Sequence variants of a minibinder against endoribonuclease YbeY

Target, endoribonuclease YbeY: MNYKIAPFVEPHYPIKKTLLRRAAEATLSTIKVKGKVEITISVIGDRKMRGLNREYCRVDEPTDVLAFPYSLQTGKPKEFITPPSKYLNLGDVIISYPQLIERAAKEDTLVDDMAKMLVVHGCLHLLGYEHEKPQDAQVMESLEDQILSSLS

Starting binder: PSERELKEELFREIEELLREFEEVVREAGLEEDEEFLAILEFLESNGEFAVAASKSEGDAVGHLSAYVRMVGGFVSSAERVKAALNQ

Modelled complex:
């Protein structure tokens, strides 16, 4: 397999790792990413998410998903001189389970469907897709719809 | 600007960023480093397929813009490594 997905779910949260893995794999497959790549997915609580959002985005509140591309994590040669690896790490997708549940309830959406959407959204960010400009948002939303449809 | 002109600009930017990545890595003395060789291989392999996917999906400018942002991120990462090694 060319895609390595490393899901980490804090013990209290009932999200299946296979659901997270399949959503990320579908994203990479739809974009047709070539080569051996890795993505890490973490499902955490609001306290850790708030800390990350404060540090990364300067917003002292939890959010539902954050994406940390590899390009933002490198720059320390000694700490990042790793053994040879089969897989190039593209980055991390971080999801807050409490925020996921709140959003699913608010939007009257199944928890599993919301989790898939947040994983797909985060993975597209790792691949350079954005939604700040209307044209970029249209492309990203179209991809999200296509990928989510393939997971039904 | 027309869609054709935007695509041509994005292709030129991609080529320029890839040359910049290789130059920064060379200046840092890392052209034989396995991690940076893997990054370069990944970027070169995925440029053609990002374009192919965008043609089948119908919005090449959006897909190329995403690819430009990804390559730019790796250039910035290489610059940070180079700066750290010079300290």
């Amino acid at each position: 397999m060319n895609y390595k997905i490393a899901p980490f779910v804090e013990p209290h949260y009932p999200i299946k790792k296979t659901l997270l893995r399949r959503a990320a794999e579908a994203t990479l497959s739809t974009i047709k990413v070539k080569g051996k790549v890795e993505i890490t997915i973490s499902v955490i609580g609001d306290r850790k998410m708030r800390g990350l959002n404060r540090e990364y985005c300067r917003v002292d509140e939890p959010t539902d998903v954050l994406a940390f591309p590899y390009s933002l994590q490198t720059g320390k040669p000694k700490e990042f001189i790793t053994p040879p690896s089969k897989y190039l790490n593209l980055g991390d997708v971080i999801i807050s389970y409490p925020q996921l549940i709140e959003r699913a309830a608010k939007e009257d959406t199944l928890v599993d469907d919301m989790a898939k959407m947040l994983v797909v959204h985060g993975c597209l960010h790792l691949l350079g897709y954005e939604h700040e400009k209307p044209q970029d948002a249209q492309v990203m939303e179209s991809l999200e719809d296509q990928i989510l449809s393939s997971l039904s | 600007p027309s869609e054709r002109e935007l695509k041509e600009e994005l292709f030129r930017e991609i080529e320029e960023l890839l040359r910049e990545f290789e130059e920064v890595v060379r200046e840092a003395g890392l052209e034989e480093d396995e991690e940076f060789l893997a990054i370069l291989e990944f970027l070169e392999s995925n440029g053609e397929f990002a374009v192919a996917a965008s043609k089948s999906e119908g919005d090449a400018v959006g897909h190329l813009s995403a690819y430009v942002r990804m390559v730019g991120g790796f250039v910035s990462s290489a610059e940070r490594v180079k700066a750290a090694l010079n300290q």

All structures and changes in binding described here were computed, not measured.

1. I39K was expected to weaken binding relative to the starting design. I39, on binder helix 2, lay against target L88, and the lysine kept that contact in a shifted pose. A charged side chain was probably a poorer partner for leucine than the nonpolar isoleucine. The starting design remained the current lead.

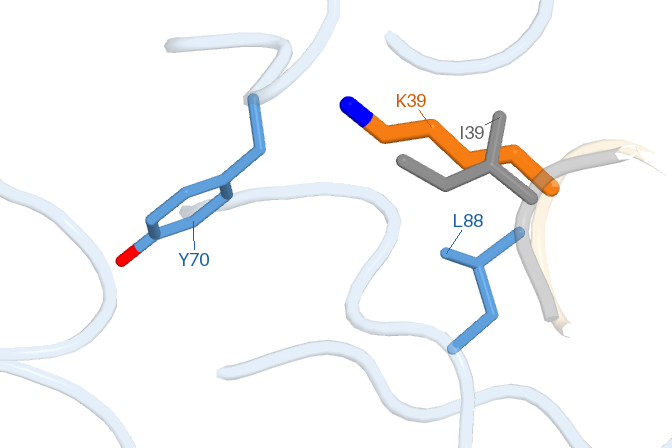
I39K beside target Y70 and L88, with the old side chain in gray, the new one in orange and target residues in blue. In every panel, a dashed line is a polar contact in that particular model; only those that persist from model to model count as bonds in the text.

2. With F74W present, the binder's predicted hold on the target tightened. On helix 3, F74 had rested against target Y70, whereas tryptophan reached both Y70 and L72, suggesting that the larger ring covered this nonpolar surface better. Elsewhere, binder L30 gained a contact with target T74, and binder S77 lost one with target S71. This variant became the current lead.

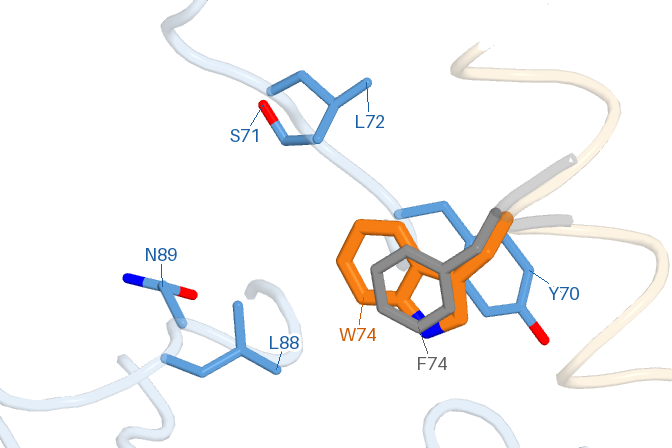
F74W with target Y70, S71, L72 and L88.

3. As for F42V, S76E and S77Y together, the modelled binder ended up binding better. On helix 2, V42 kept target V33 and L88 but gave up V37 and L90. On helix 3, E76 only grazed target L72, while Y77 lay against target Y70 and S71, replacing the serine's L72 contact and hydrogen bond to the Y70 backbone. The pose shifted, bringing binder E41 to target G35 and binder S45 to target K34, while binder L30, D33 and E35 lost contacts with target T74 or L72. This comparison could not apportion the gain, and all three edits entered the current lead.

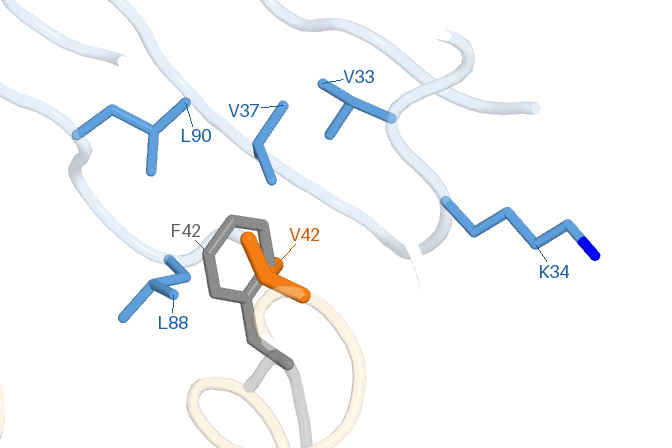
F42V with target V33, V37, L88 and L90.

4. The computed verdict on Y77S was greatly reduced binding. Serine only brushed target S71, where tyrosine had covered Y70 and S71. Binder E41 also lost target G35, binder H63 lost target V139, and binder S45 lost its hydrogen bond to the target K34 backbone. This reversion suggested that the ring steadied the wider interface, and Y77 was retained.

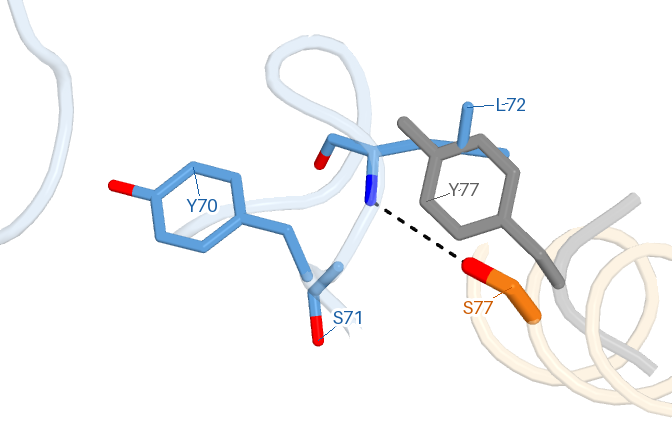
Y77S with target Y70, S71 and L72.

5. S45D, G62F and G73E together were expected to weaken binding severely. Binder S45 had hydrogen-bonded to the target K34 backbone, while on helix 3, G62 had skimmed target Y129, D136 and V139, and G73 target S71 and L72. The variant could not be placed reliably on the target. Crowding at the former glycines was plausible, but no single edit could be blamed, and none was kept.

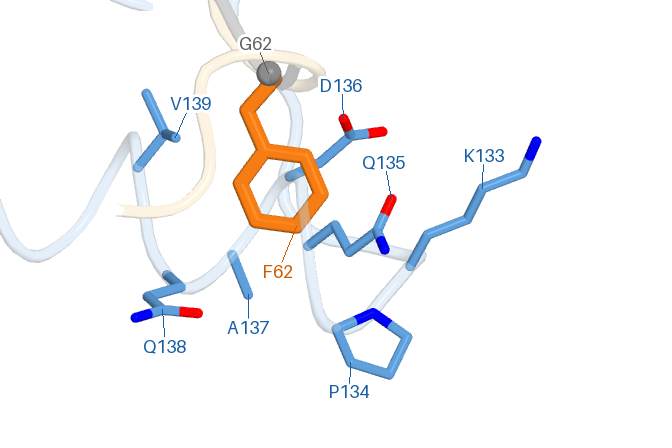
G62F, overlaid on the current lead's pose, with target Q135, D136 and V139.

6. Once F49H was introduced, the predicted hold loosened sharply. F49, on helix 2, had leaned on target I31 and K32, whereas histidine reached only I31. The smaller, more polar ring probably shielded the nonpolar parts of these residues less well. F49 was retained.

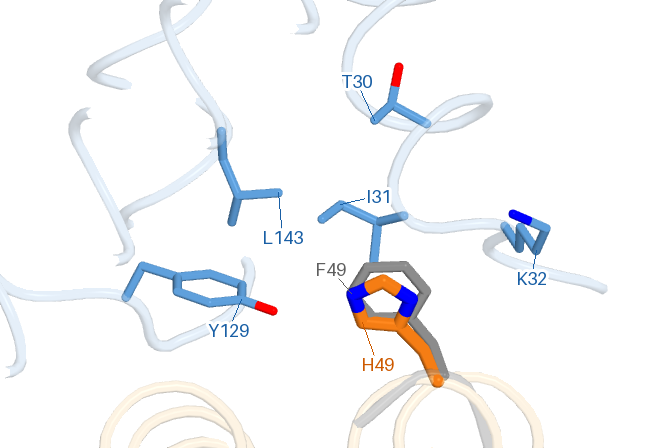
F49H with target T30, I31 and K32.

7. As for D33L, F36L and R69P, the binder ended up with far worse predicted binding and no dependable placement. Binder loop residue D33 had formed a salt bridge with target K78, while binder F36 had no consistent partner. Binder R69 had contacted target G128 and E130, hydrogen-bonded to the G128 backbone and paired with the charge of D136. Proline could not replace those polar interactions and may have distorted helix 3, although its effect was not isolated. The current lead stood.

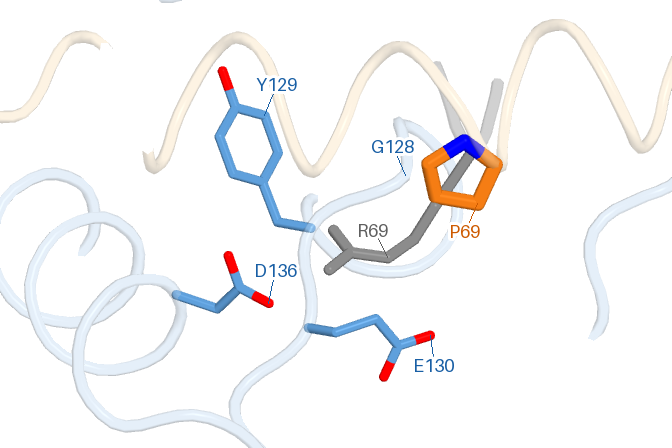
R69P, overlaid on the current lead's pose, with target G128, Y129, E130 and D136.

8. The verdict on G62D was a large reduction in predicted binding. Where glycine had made only glancing contacts, aspartate pressed against target Q135 and V139 and brought its negative charge near target D136. Repulsion, perhaps with crowding, probably outweighed the added contact. G62 was retained.

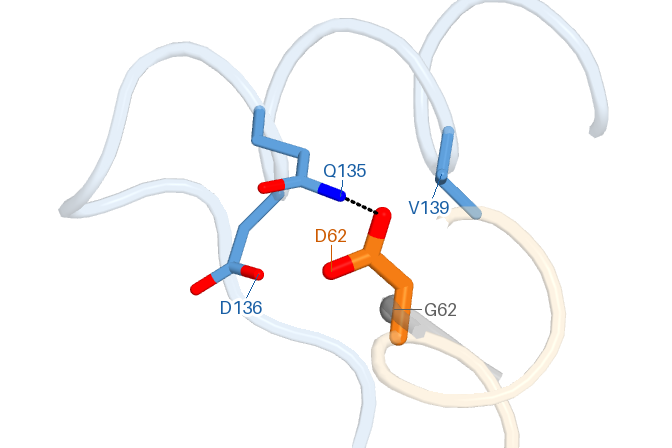
G62D with target Q135, D136 and V139.

9. V42I was expected to leave binding essentially as it was. Valine had contacted target V33 and L88, and isoleucine met target V37 instead. One nonpolar contact apparently made up for the loss of others within the same patch. The current lead kept V42.

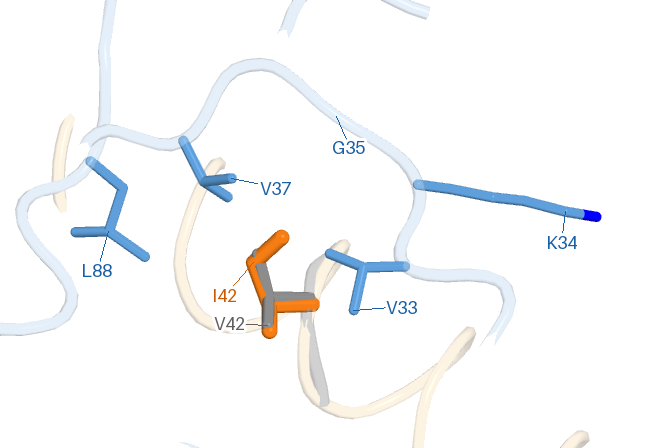
V42I with target V33, V37 and L88.

10. With A60S in place, the modelled hold loosened greatly. Neither residue at this helix 3 position made a lasting target contact. Binder E41 lost target G35, and target K34 exchanged its contacts with binder S45 for ones with binder N46 and F49. The effect appeared indirect, and the contacts did not explain its size. A60 was retained.

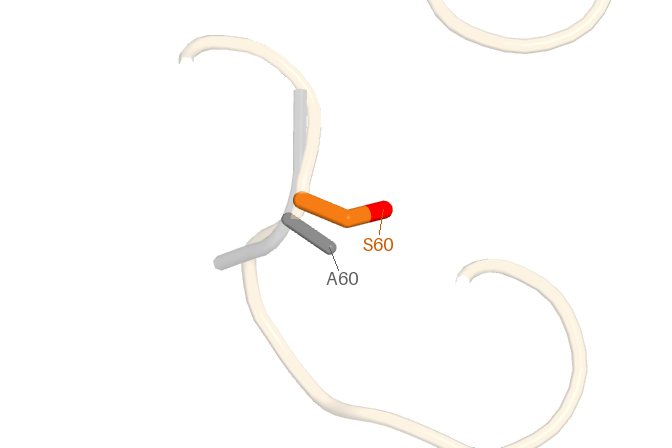
A60S, with the earlier binder overlaid on the variant's pose and no target residue near enough to draw.

11. As for W74Y, the modelled binder ended up binding about as well as before. In the current lead, tryptophan touched target Y70, S71 and L88, whereas tyrosine kept only S71. The contacts did not explain this tolerance, although both residues offered a polar group and more bulk than the original phenylalanine. W74 stayed.

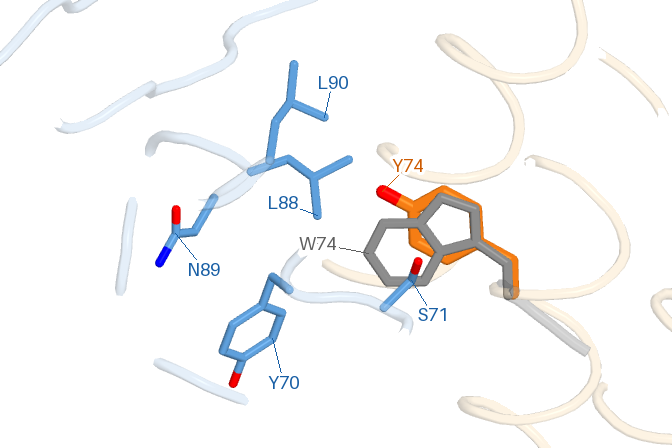
W74Y with target Y70, S71 and L88.

12. The predicted verdict on E41L was much weaker binding. E41, on helix 2, had lain against target G35, and the leucine variant yielded no reliable arrangement of the complex. A polar side chain may have better suited the backbone of this target loop and the nearby K34, although no salt bridge was seen. E41 was retained.

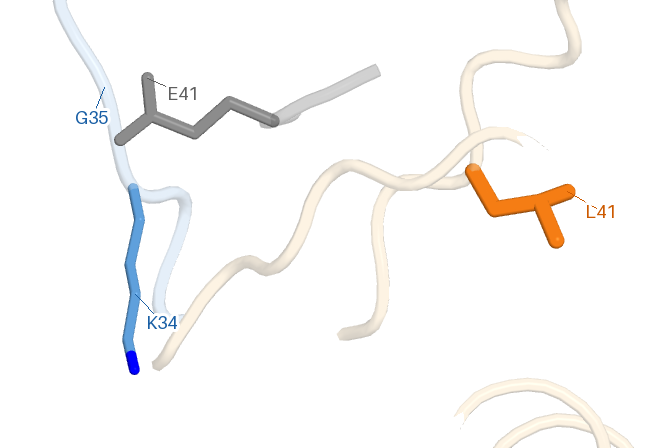
E41L, overlaid on the current lead's pose, with target K34 and G35.

13. P1M was expected to make little difference to binding. Neither proline nor methionine at the binder's N-terminus engaged the target consistently, which probably accounted for the neutral result. The edit was not carried forward.

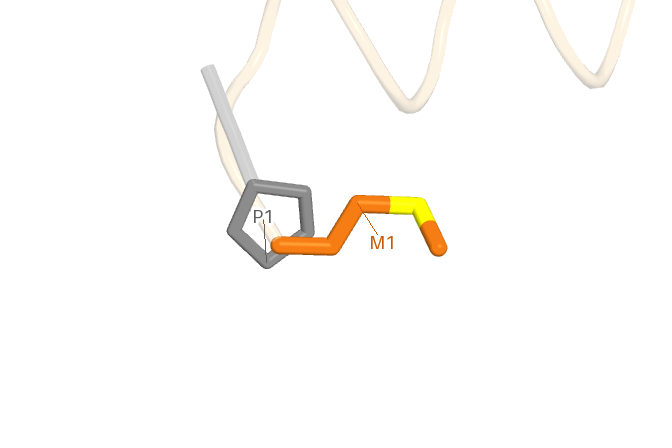
P1M, with no target residue close enough to show.

14. When F49S was present, the computed hold became far looser. Serine gave up the ring's contacts with target I31 and K32 and met target K34 instead. The binder moved, its N46 engaging target K34 while its E41 and S45 let go of that loop. Together with F49H, this pointed to a need for a large nonpolar side chain, and F49 stayed.

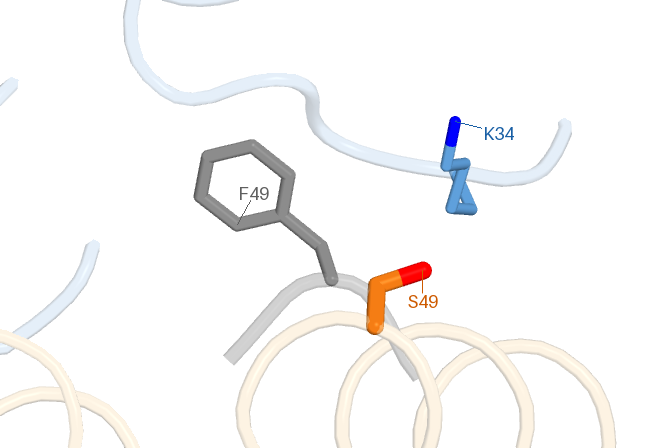
F49S with target K34, the earlier binder overlaid on the variant's pose.

15. As for N46V, the binder ended up binding better in the prediction. N46, on helix 2, had only grazed target I31, V33 and L127, whereas valine settled against I31. Replacing a polar amide with a branched hydrocarbon probably suited these nonpolar neighbours. This variant became the current lead.

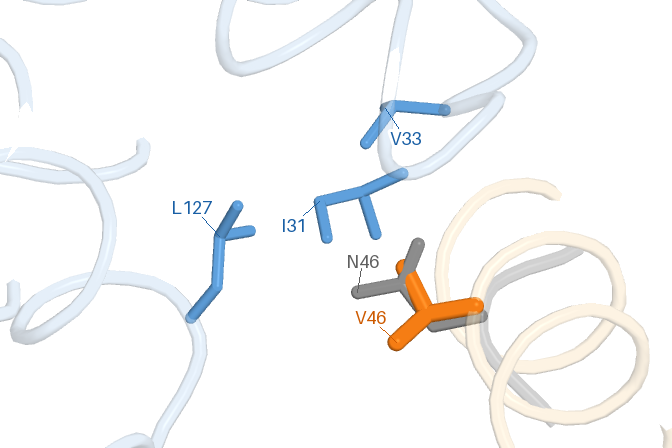
N46V with target I31, V33 and L127.

16. The verdict on E35V was roughly unchanged predicted binding. On helix 2, glutamate had lightly touched target Y70 and L88, while valine rested on target P84. The exchange seemed to offer no net benefit, and E35 was retained.

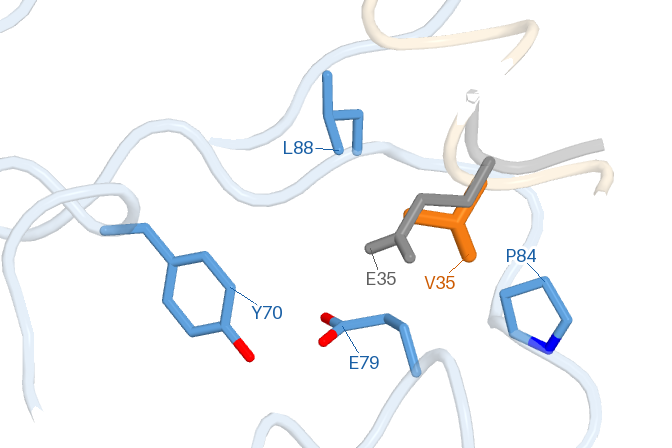
E35V with target Y70, E79, P84 and L88.

17. G58A was expected to leave binding much as it was. In this binder loop, a faint contact with target Q138 gave way to faint ones with target Q135 and V139. Binder E3 gained a hydrogen bond to target Q135 and binder D59 lost target V139, changes that may have offset each other. The edit was not kept.

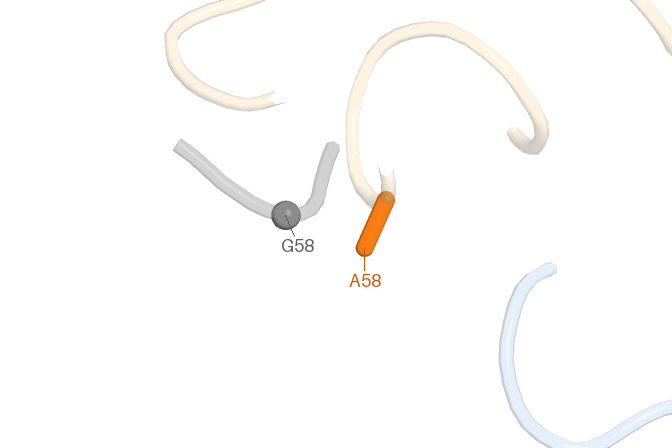
G58A, with no target residue within drawing range.

The best design overall was variant 15, which carried F42V, N46V, F74W, S76E and S77Y. It had a confidently modelled interface and was predicted to bind far better than the starting design.

Final binder: PSERELKEELFREIEELLREFEEVVREAGLEEDEEFLAILEVLESVGEFAVAASKSEGDAVGHLSAYVRMVGGWVEYAERVKAALNQ

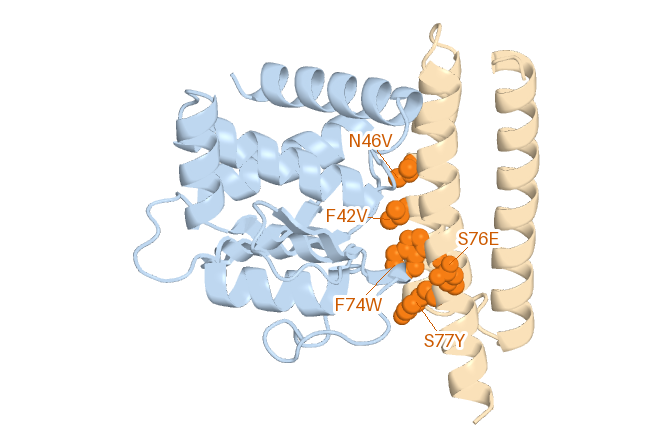
The final complex, with the target in pale blue, the binder in pale orange and side chains that differ from the start as orange spheres.

On binder helix 2, the predictions favored nonpolar side chains facing target I31, V33 and L88: isoleucine at 39, valine or isoleucine at 42, valine at 46 and phenylalanine at 49. Beside these, binder E41 and S45 lined the target K34–G35 loop. On helix 3, they favored large aromatics against target Y70 and S71, namely tryptophan or tyrosine at 74 and tyrosine at 77. Binder H63 hydrogen-bonded to target Y129, binder R69 paired with target D136, binder M70 covered target L127, and binder R80 hydrogen-bonded to the target S71 and Q73 backbone, although none was varied alone. The predictions disfavored lysine at binder position 39, leucine at 41, smaller polar residues at 49, serine at 60 or 77, and aspartate in place of glycine at 62, next to target D136.